Substitutions in a minibinder against a DUF3291 domain-containing protein

The target, a DUF3291 domain-containing protein from Actinomycetes: MPPLPWRTKLPASPHQEYLVMASRLPLRSHRTIPRFLGLTMSVARQLEGTSGLVGYRLLAQPMRKTFWTLSAWTDRDALDAFVRTMPHLAVMGKLRTQMGPTRFTTWMAPGSALPIAWDDAMERLRRVPAPEGPASR

The starting minibinder, 86 residues long: DDFDFEIDGDFVKNFEKYLEFFELMSRFMNSPELKEGISSDEIFDRFISILKENGVSEEQLEILEKFKESGGWKKLVEEVRKEIAQ

Folding the sequences together gives this model.
Amino acid sequence: MPPLPWRTKLPASPHQEYLVMASRLPLRSHRTIPRFLGLTMSVARQLEGTSGLVGYRLLAQPMRKTFWTLSAWTDRDALDAFVRTMPHLAVMGKLRTQMGPTRFTTWMAPGSALPIAWDDAMERLRRVPAPEGPASR
Amino acid sequence: DDFDFEIDGDFVKNFEKYLEFFELMSRFMNSPELKEGISSDEIFDRFISILKENGVSEEQLEILEKFKESGGWKKLVEEVRKEIAQ
Repeated sequence: MPPLPWRTKLPASPHQEYLVMASRLPLRSHRTIPRFLGLTMSVARQLEGTSGLVGYRLLAQPMRKTFWTLSAWTDRDALDAFVRTMPHLAVMGKLRTQMGPTRFTTWMAPGSALPIAWDDAMERLRRVPAPEGPASR
Repeated sequence: DDFDFEIDGDFVKNFEKYLEFFELMSRFMNSPELKEGISSDEIFDRFISILKENGVSEEQLEILEKFKESGGWKKLVEEVRKEIAQ
């Protein structure tokens, strides 16, 4: 159960349930990868200051033009506030034309299951039907 | 798979250093030098020179050197050139 690279913000109670959100963010071009990384750093800085965040992980796959996010939250209101707050809101607006179909999903997990493994999150994201979900998290 | 990495606490602690690095890399990847048919090795050397002129840290330069040694730089230049030619 490595706690790294999961960036823990609040200790998780093993039996309490937390809201987990995962996303897959494909890019259309290798040329936009450096800019996307820079914007992702801005979002990570926002996460570091966000209330209700239990922990997060961010994965970059540059040769696949794909980025993945994972985060765990104390409740839905905390996640919703983060999604609507700058810079996350502005970053998604700037990136919209540079991304392919994004996917998102959420689920409840006990604190004992955190951090979520990438393989688990990716499998859940593969099962999300319909492309073109809005950037609403 | 090739060159996958996580953005961890060390990246975030050094936010300002990496933001400038990625911005310079972005401008370079959109420069006409990628169109010119120059070897990927020569393009790399030009990019390193630009980064040094802009005060990029030795730590960040090492990241690029490792990326080149692994074959990643050549592959990235090839993919960008395919996109330009389309």

The site has three parts. The binder's N-terminal loop runs along the target strand around L58 to Q61, pairing backbone to backbone. Binder helix 1 lies against the target's helical face from P34 to R45, and helix 4 reaches target S29, H30, R31 and M63. All structures here are computed, and every effect on binding is a judgement from a model's assessment of the interface, not a measurement. Each mutant is made from, and compared with, the best design so far, which I call the template.

The first mutant has F to I at position 5 and F to Y at position 15. It ranks better and becomes the template. In the loop, I5 keeps the backbone hydrogen bond to target A60 but gives up packing on L37, A60 and P62. On helix 1, Y15 still covers target M41, S42 and R45 and adds a hydrogen bond to S42. That bond may outweigh the lost packing, though the two effects cannot be separated here.

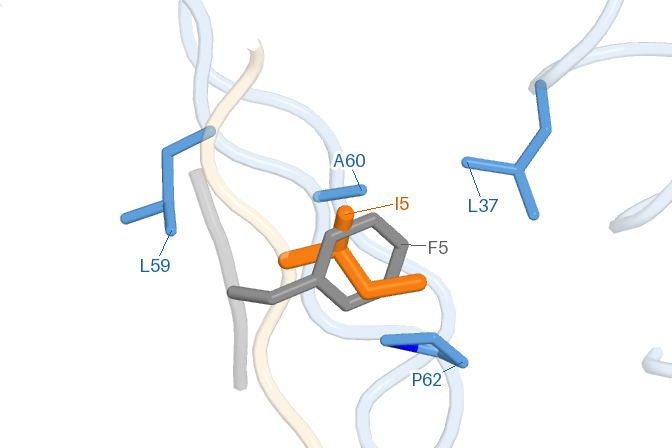
F to I at position 5 beside target L37, L59, A60 and P62, with the old side chain gray, the new one orange and target residues blue. In every panel, a dashed line is a polar contact in that particular model; only those that persist from model to model count as bonds in the text.

Next come F to I at position 3, G to Q at position 9, F to M at position 22 and E to T at position 79. Predicted affinity decreases sharply, and the binder cannot be placed reliably. In the template, F3 rests on target M63, F22 on L37, G38 and M41, and E79 on H30, so all three parts of the site may be weakened at once.

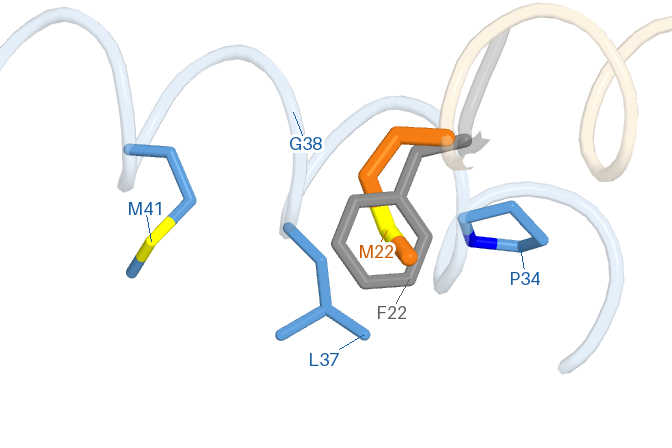
F to M at position 22, with target P34, L37, G38 and M41.

With I to Y at position 5 and Y to E at position 15, the mutant ranks worse. Y5 makes only the existing backbone bond, while E15 keeps the tyrosine's contacts and adds a salt bridge to target R45. Further contacts appear elsewhere, so the contacts do not explain the decline.

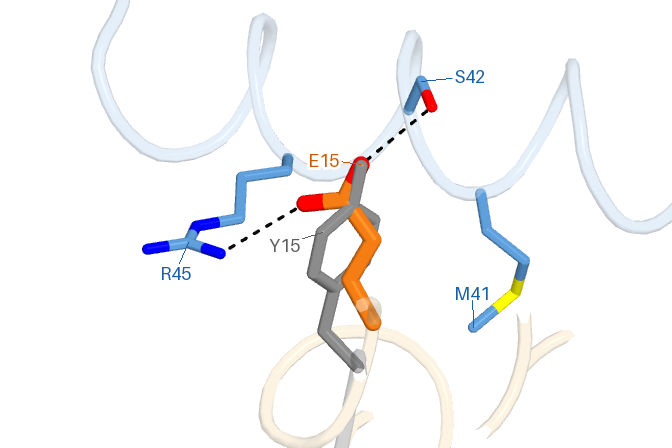
Y to E at position 15, with target M41, S42 and R45.

S to K at position 49 is predicted to be tolerated, ranking about level with the template, which is retained. Neither side chain at this helix 2 position holds a lasting contact with the target.

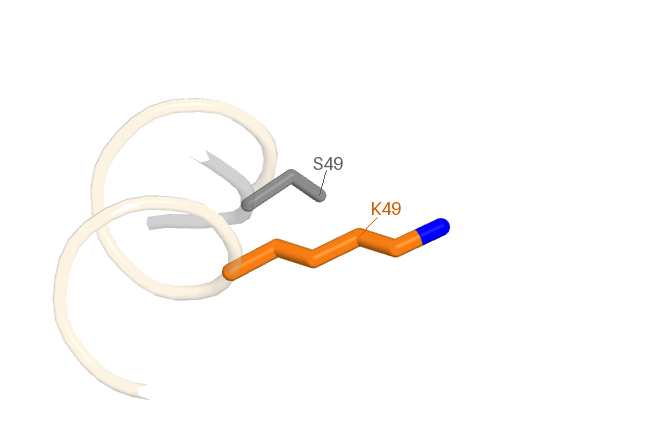
S to K at position 49, with no target residue near enough to draw.

Combining F to H at position 3, Y to L at position 15, Y to R at position 18 and E to F at position 83 is predicted to be very damaging. No dependable complex emerges. The substitutions alter a contact with target M63, take aromatic rings off M41 and remove the carboxylate that bonds to S29 and H30. Any of these could be responsible.

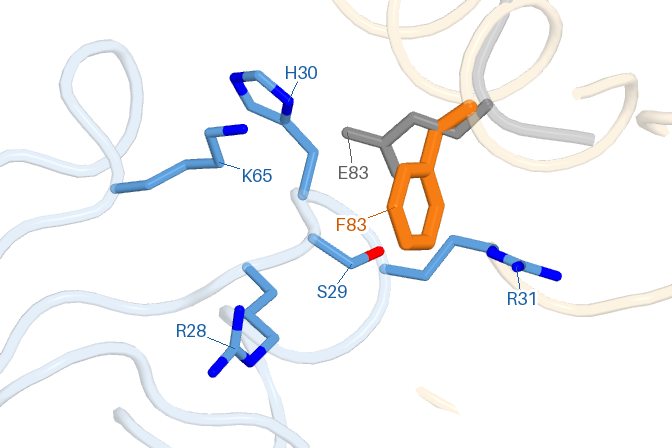
E to F at position 83, overlaid on the template's pose, with target R28, S29, H30, R31 and K65.

Another mutant pairs D to S at position 1 with L to K at position 19. Predicted affinity increases, and both are carried forward. S1 grazes target R64, where the aspartate had no stable partner. L19 packed on target G38 and M41, whereas K19 only brushes G38 and S42. Such light contacts offer no clear reason for the gain.

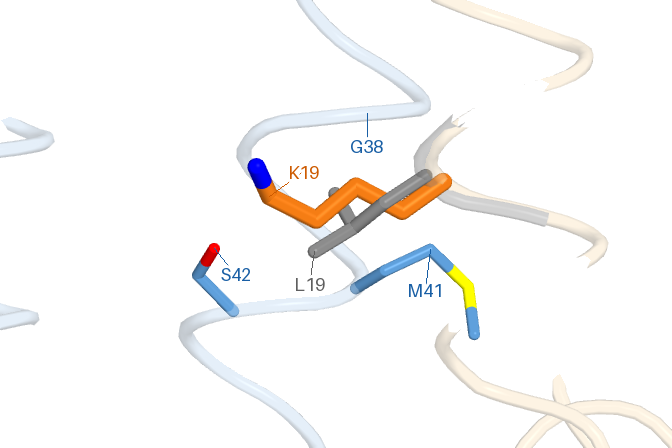
L to K at position 19, with target G38, M41 and S42.

I to R at position 5, together with M to V at position 25, ranks far worse. R5 keeps the backbone bond to target A60 and V25 still sits on target P34, but binder Y15 loses its hydrogen bond to target S42. One plausible cost is placing a charge beside the target's nonpolar L37 and P62.

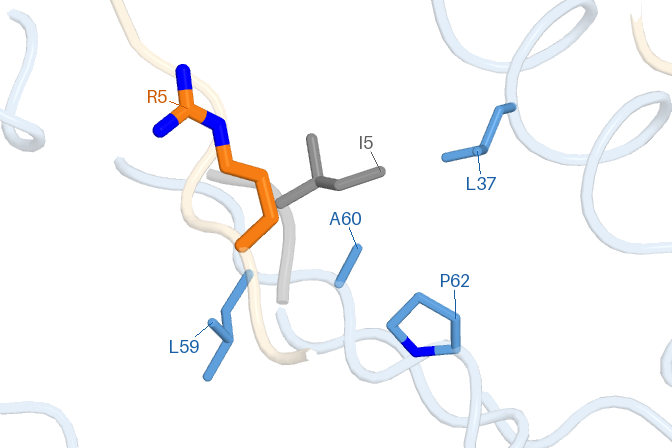
I to R at position 5, with target L37, L59, A60 and P62.

A mutant with D to N at position 8, E to I at position 16, E to D at position 83 and I to V at position 84 greatly underperforms in silico. Binder position 16 loses a salt bridge to target R45. The shorter D83 still bonds to target S29 and the H30 backbone, but loses its packing on both and its bond to the H30 side chain. Position 8 stays peripheral and V84 stays on target R31, so I suspect positions 16 and 83.

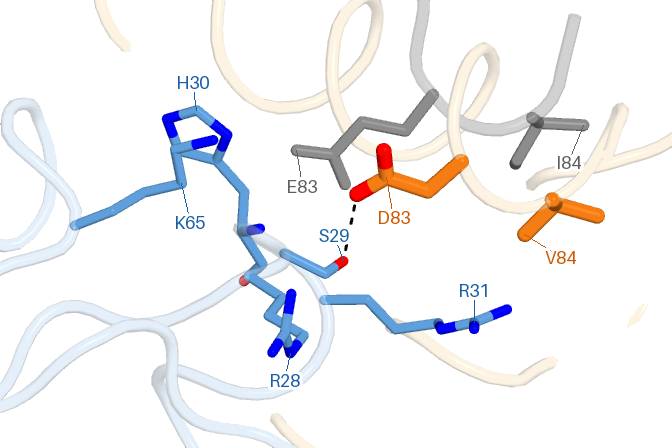
E to D at position 83 and I to V at position 84, with target R28, S29, H30, R31 and K65.

Now take I to M at position 5, Y to W at position 15, L to F at position 76 and I to Y at position 84. This mutant outperforms the template in silico and replaces it. M5 reaches target L37, and F76 adds target I33 and P34 to the leucine's contacts with H30 and M63. W15 covers the same residues as the tyrosine, without the hydrogen bond, and Y84 remains on target R31. Binder K19 now settles on target G38 and M41 and bonds to S42. Fuller nonpolar packing probably helps, though no single substitution can take the credit.

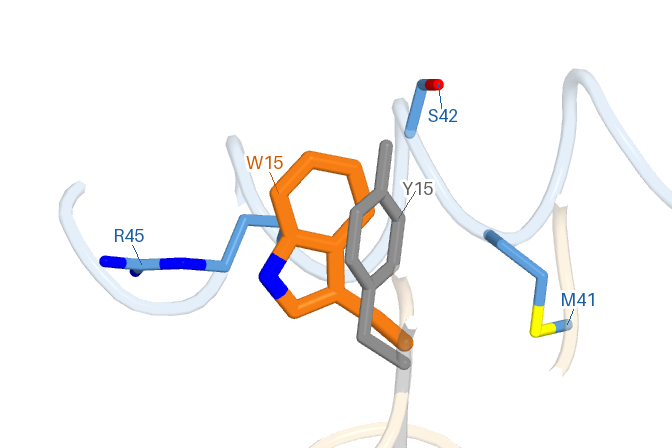
Y to W at position 15, with target M41, S42 and R45.

After E to D at position 6, Y to L at position 18, K to I at position 19 and E to K at position 83, predicted affinity decreases steeply. The binder's placement becomes uncertain. In the template, E6 forms a salt bridge with target R57 and a hydrogen bond with W118, Y18 and K19 lie on target M41, and E83 holds the target's S29 to R31 segment. All of these are put at risk together.

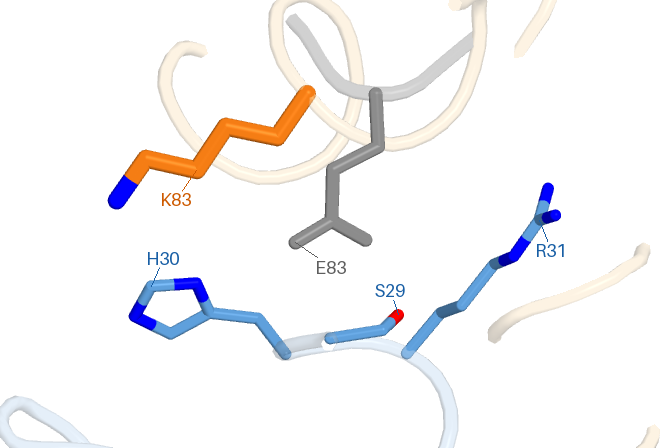
E to K at position 83, overlaid on the template's pose, with target S29, H30 and R31.

W to Y at position 15 and K to L at position 19 bring back two earlier residues, and the mutant ranks far worse. Y15 now packs only on target R45 and L19 only on G38, so both let go of M41 and S42. Tyrosine covered that patch in earlier templates, which suggests that its fit depends on the surrounding sequence.

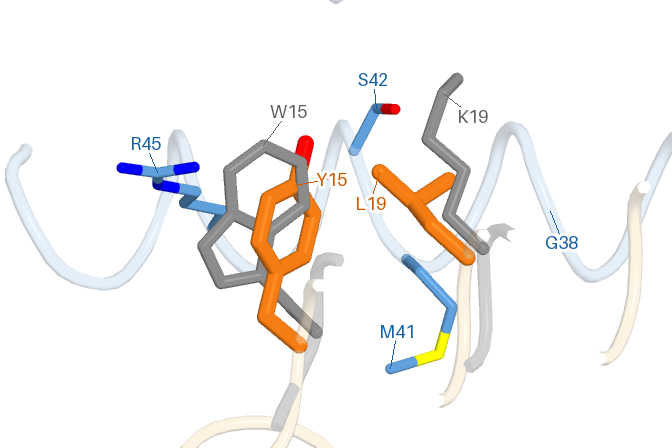
W to Y at position 15 and K to L at position 19, with target G38, M41, S42 and R45.

M to F at position 5 brings back the starting residue, is predicted to be advantageous, and enters the template. Both side chains touch target L37, but the ring also packs on A60 and P62, with the backbone bond intact. Phenylalanine seems to fill this nonpolar patch better, so the first mutant may have improved in spite of losing it.

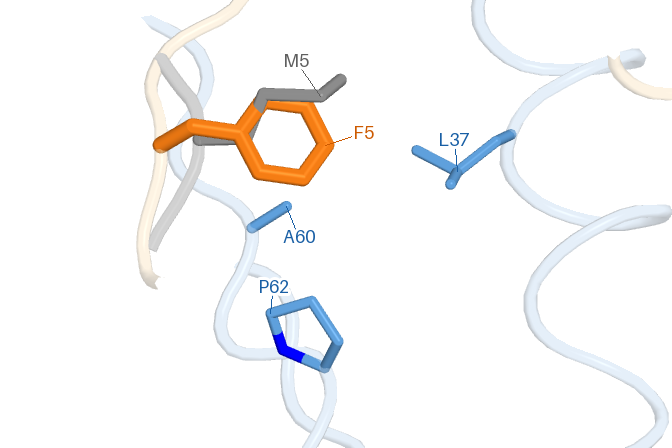
M to F at position 5, with target L37, A60 and P62.

The set of D to W at position 2, D to Q at position 4, W to E at position 15 and K to L at position 75 is predicted to be strongly damaging. Position 2 loses its salt bridge to target R64, and binder positions 3 and 75 loosen from target M63, although Q4 keeps the bond to target Q61. E15 gains a salt bridge to target R45 but leaves S42. Once again, that charge pair appears in a poorer mutant.

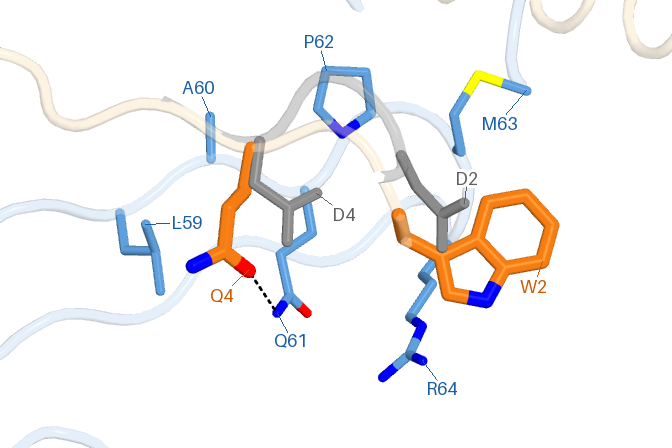
D to W at position 2 and D to Q at position 4, with target L59 through R64.

With K to Q at position 19 and N to D at position 30, predicted affinity decreases. Q19 keeps target M41 and the bond to S42 but loses G38, and binder W15 slips off target S42. Position 30 gives up only a glancing contact with target R31, so looser packing around position 19 is the likelier cause.

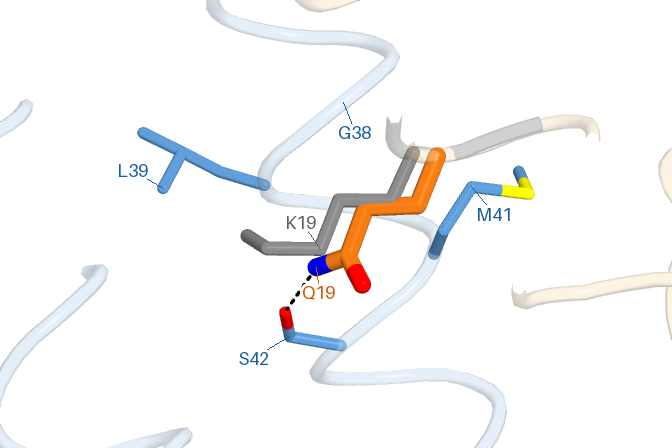
K to Q at position 19, with target G38, L39, M41 and S42.

A mutant carrying G to Y at position 9 and K to D at position 19 underperforms in silico by a wide margin. Y9 finds new packing on target R7 and E48, but D19 has none of the lysine's contacts, probably because it is too short. Contacts also shift further away, where binder E83 loses its bond to the target R31 backbone.

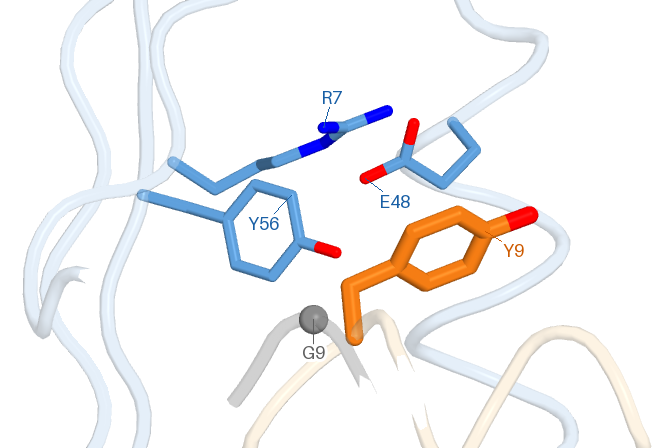
G to Y at position 9, with target R7, E48 and Y56.

On its own, E to K at position 83 ranks far worse and leaves no trustworthy binding mode. The glutamate packs on target S29 and H30 and hydrogen bonds to the H30 side chain and the backbones of H30 and R31. A carboxylate can accept bonds from the exposed amides at the start of a helix, and lysine cannot. This substitution could by itself account for the earlier mutant that contained it.

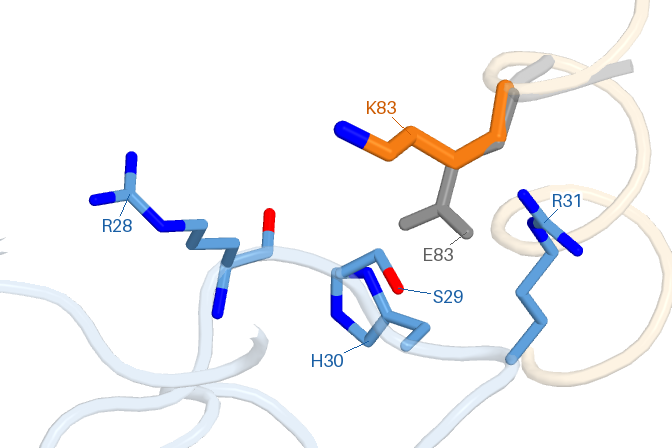
E to K at position 83, overlaid on the template's pose, with target R28, S29, H30 and R31.

The best design overall is the template produced by M to F at position 5: SDFDFEIDGDFVKNWEKYKEFFELMSRFMNSPELKEGISSDEIFDRFISILKENGVSEEQLEILEKFKESGGWKKFVEEVRKEYAQ

It ranks far better than the start, and its interface is predicted with confidence. The net substitutions are D to S at position 1, F to W at position 15, L to K at position 19, L to F at position 76 and I to Y at position 84.

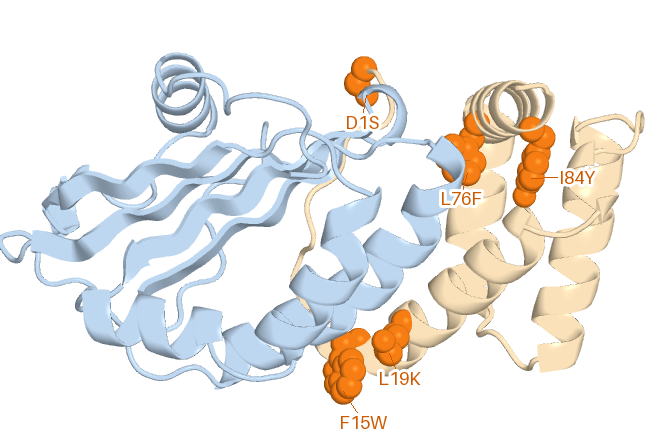
The final complex, with the target pale blue, the binder pale orange and side chains that differ from the start as orange spheres.

Against this target, the predictions favor a loop that pairs with the target's L58 and A60 backbone, with phenylalanine at binder position 5, and a glutamate at position 83 to meet target S29 to R31. Those two side-chain preferences rest on single substitutions, while the rest are inferred from combinations. On helix 1, the favored pattern is tryptophan at 15, aromatic rings at 18 and 22, and a long lysine at 19, together covering target G38, M41 and S42. Phenylalanines at 3 and 76 suit target M63, and acidic residues at 2 and 6 complement target R64 and R57. The predictions argue against lysine at 83 and, less directly, against shortening that glutamate, placing arginine at 5, or putting acids at 15 or 19, even where a new salt bridge forms.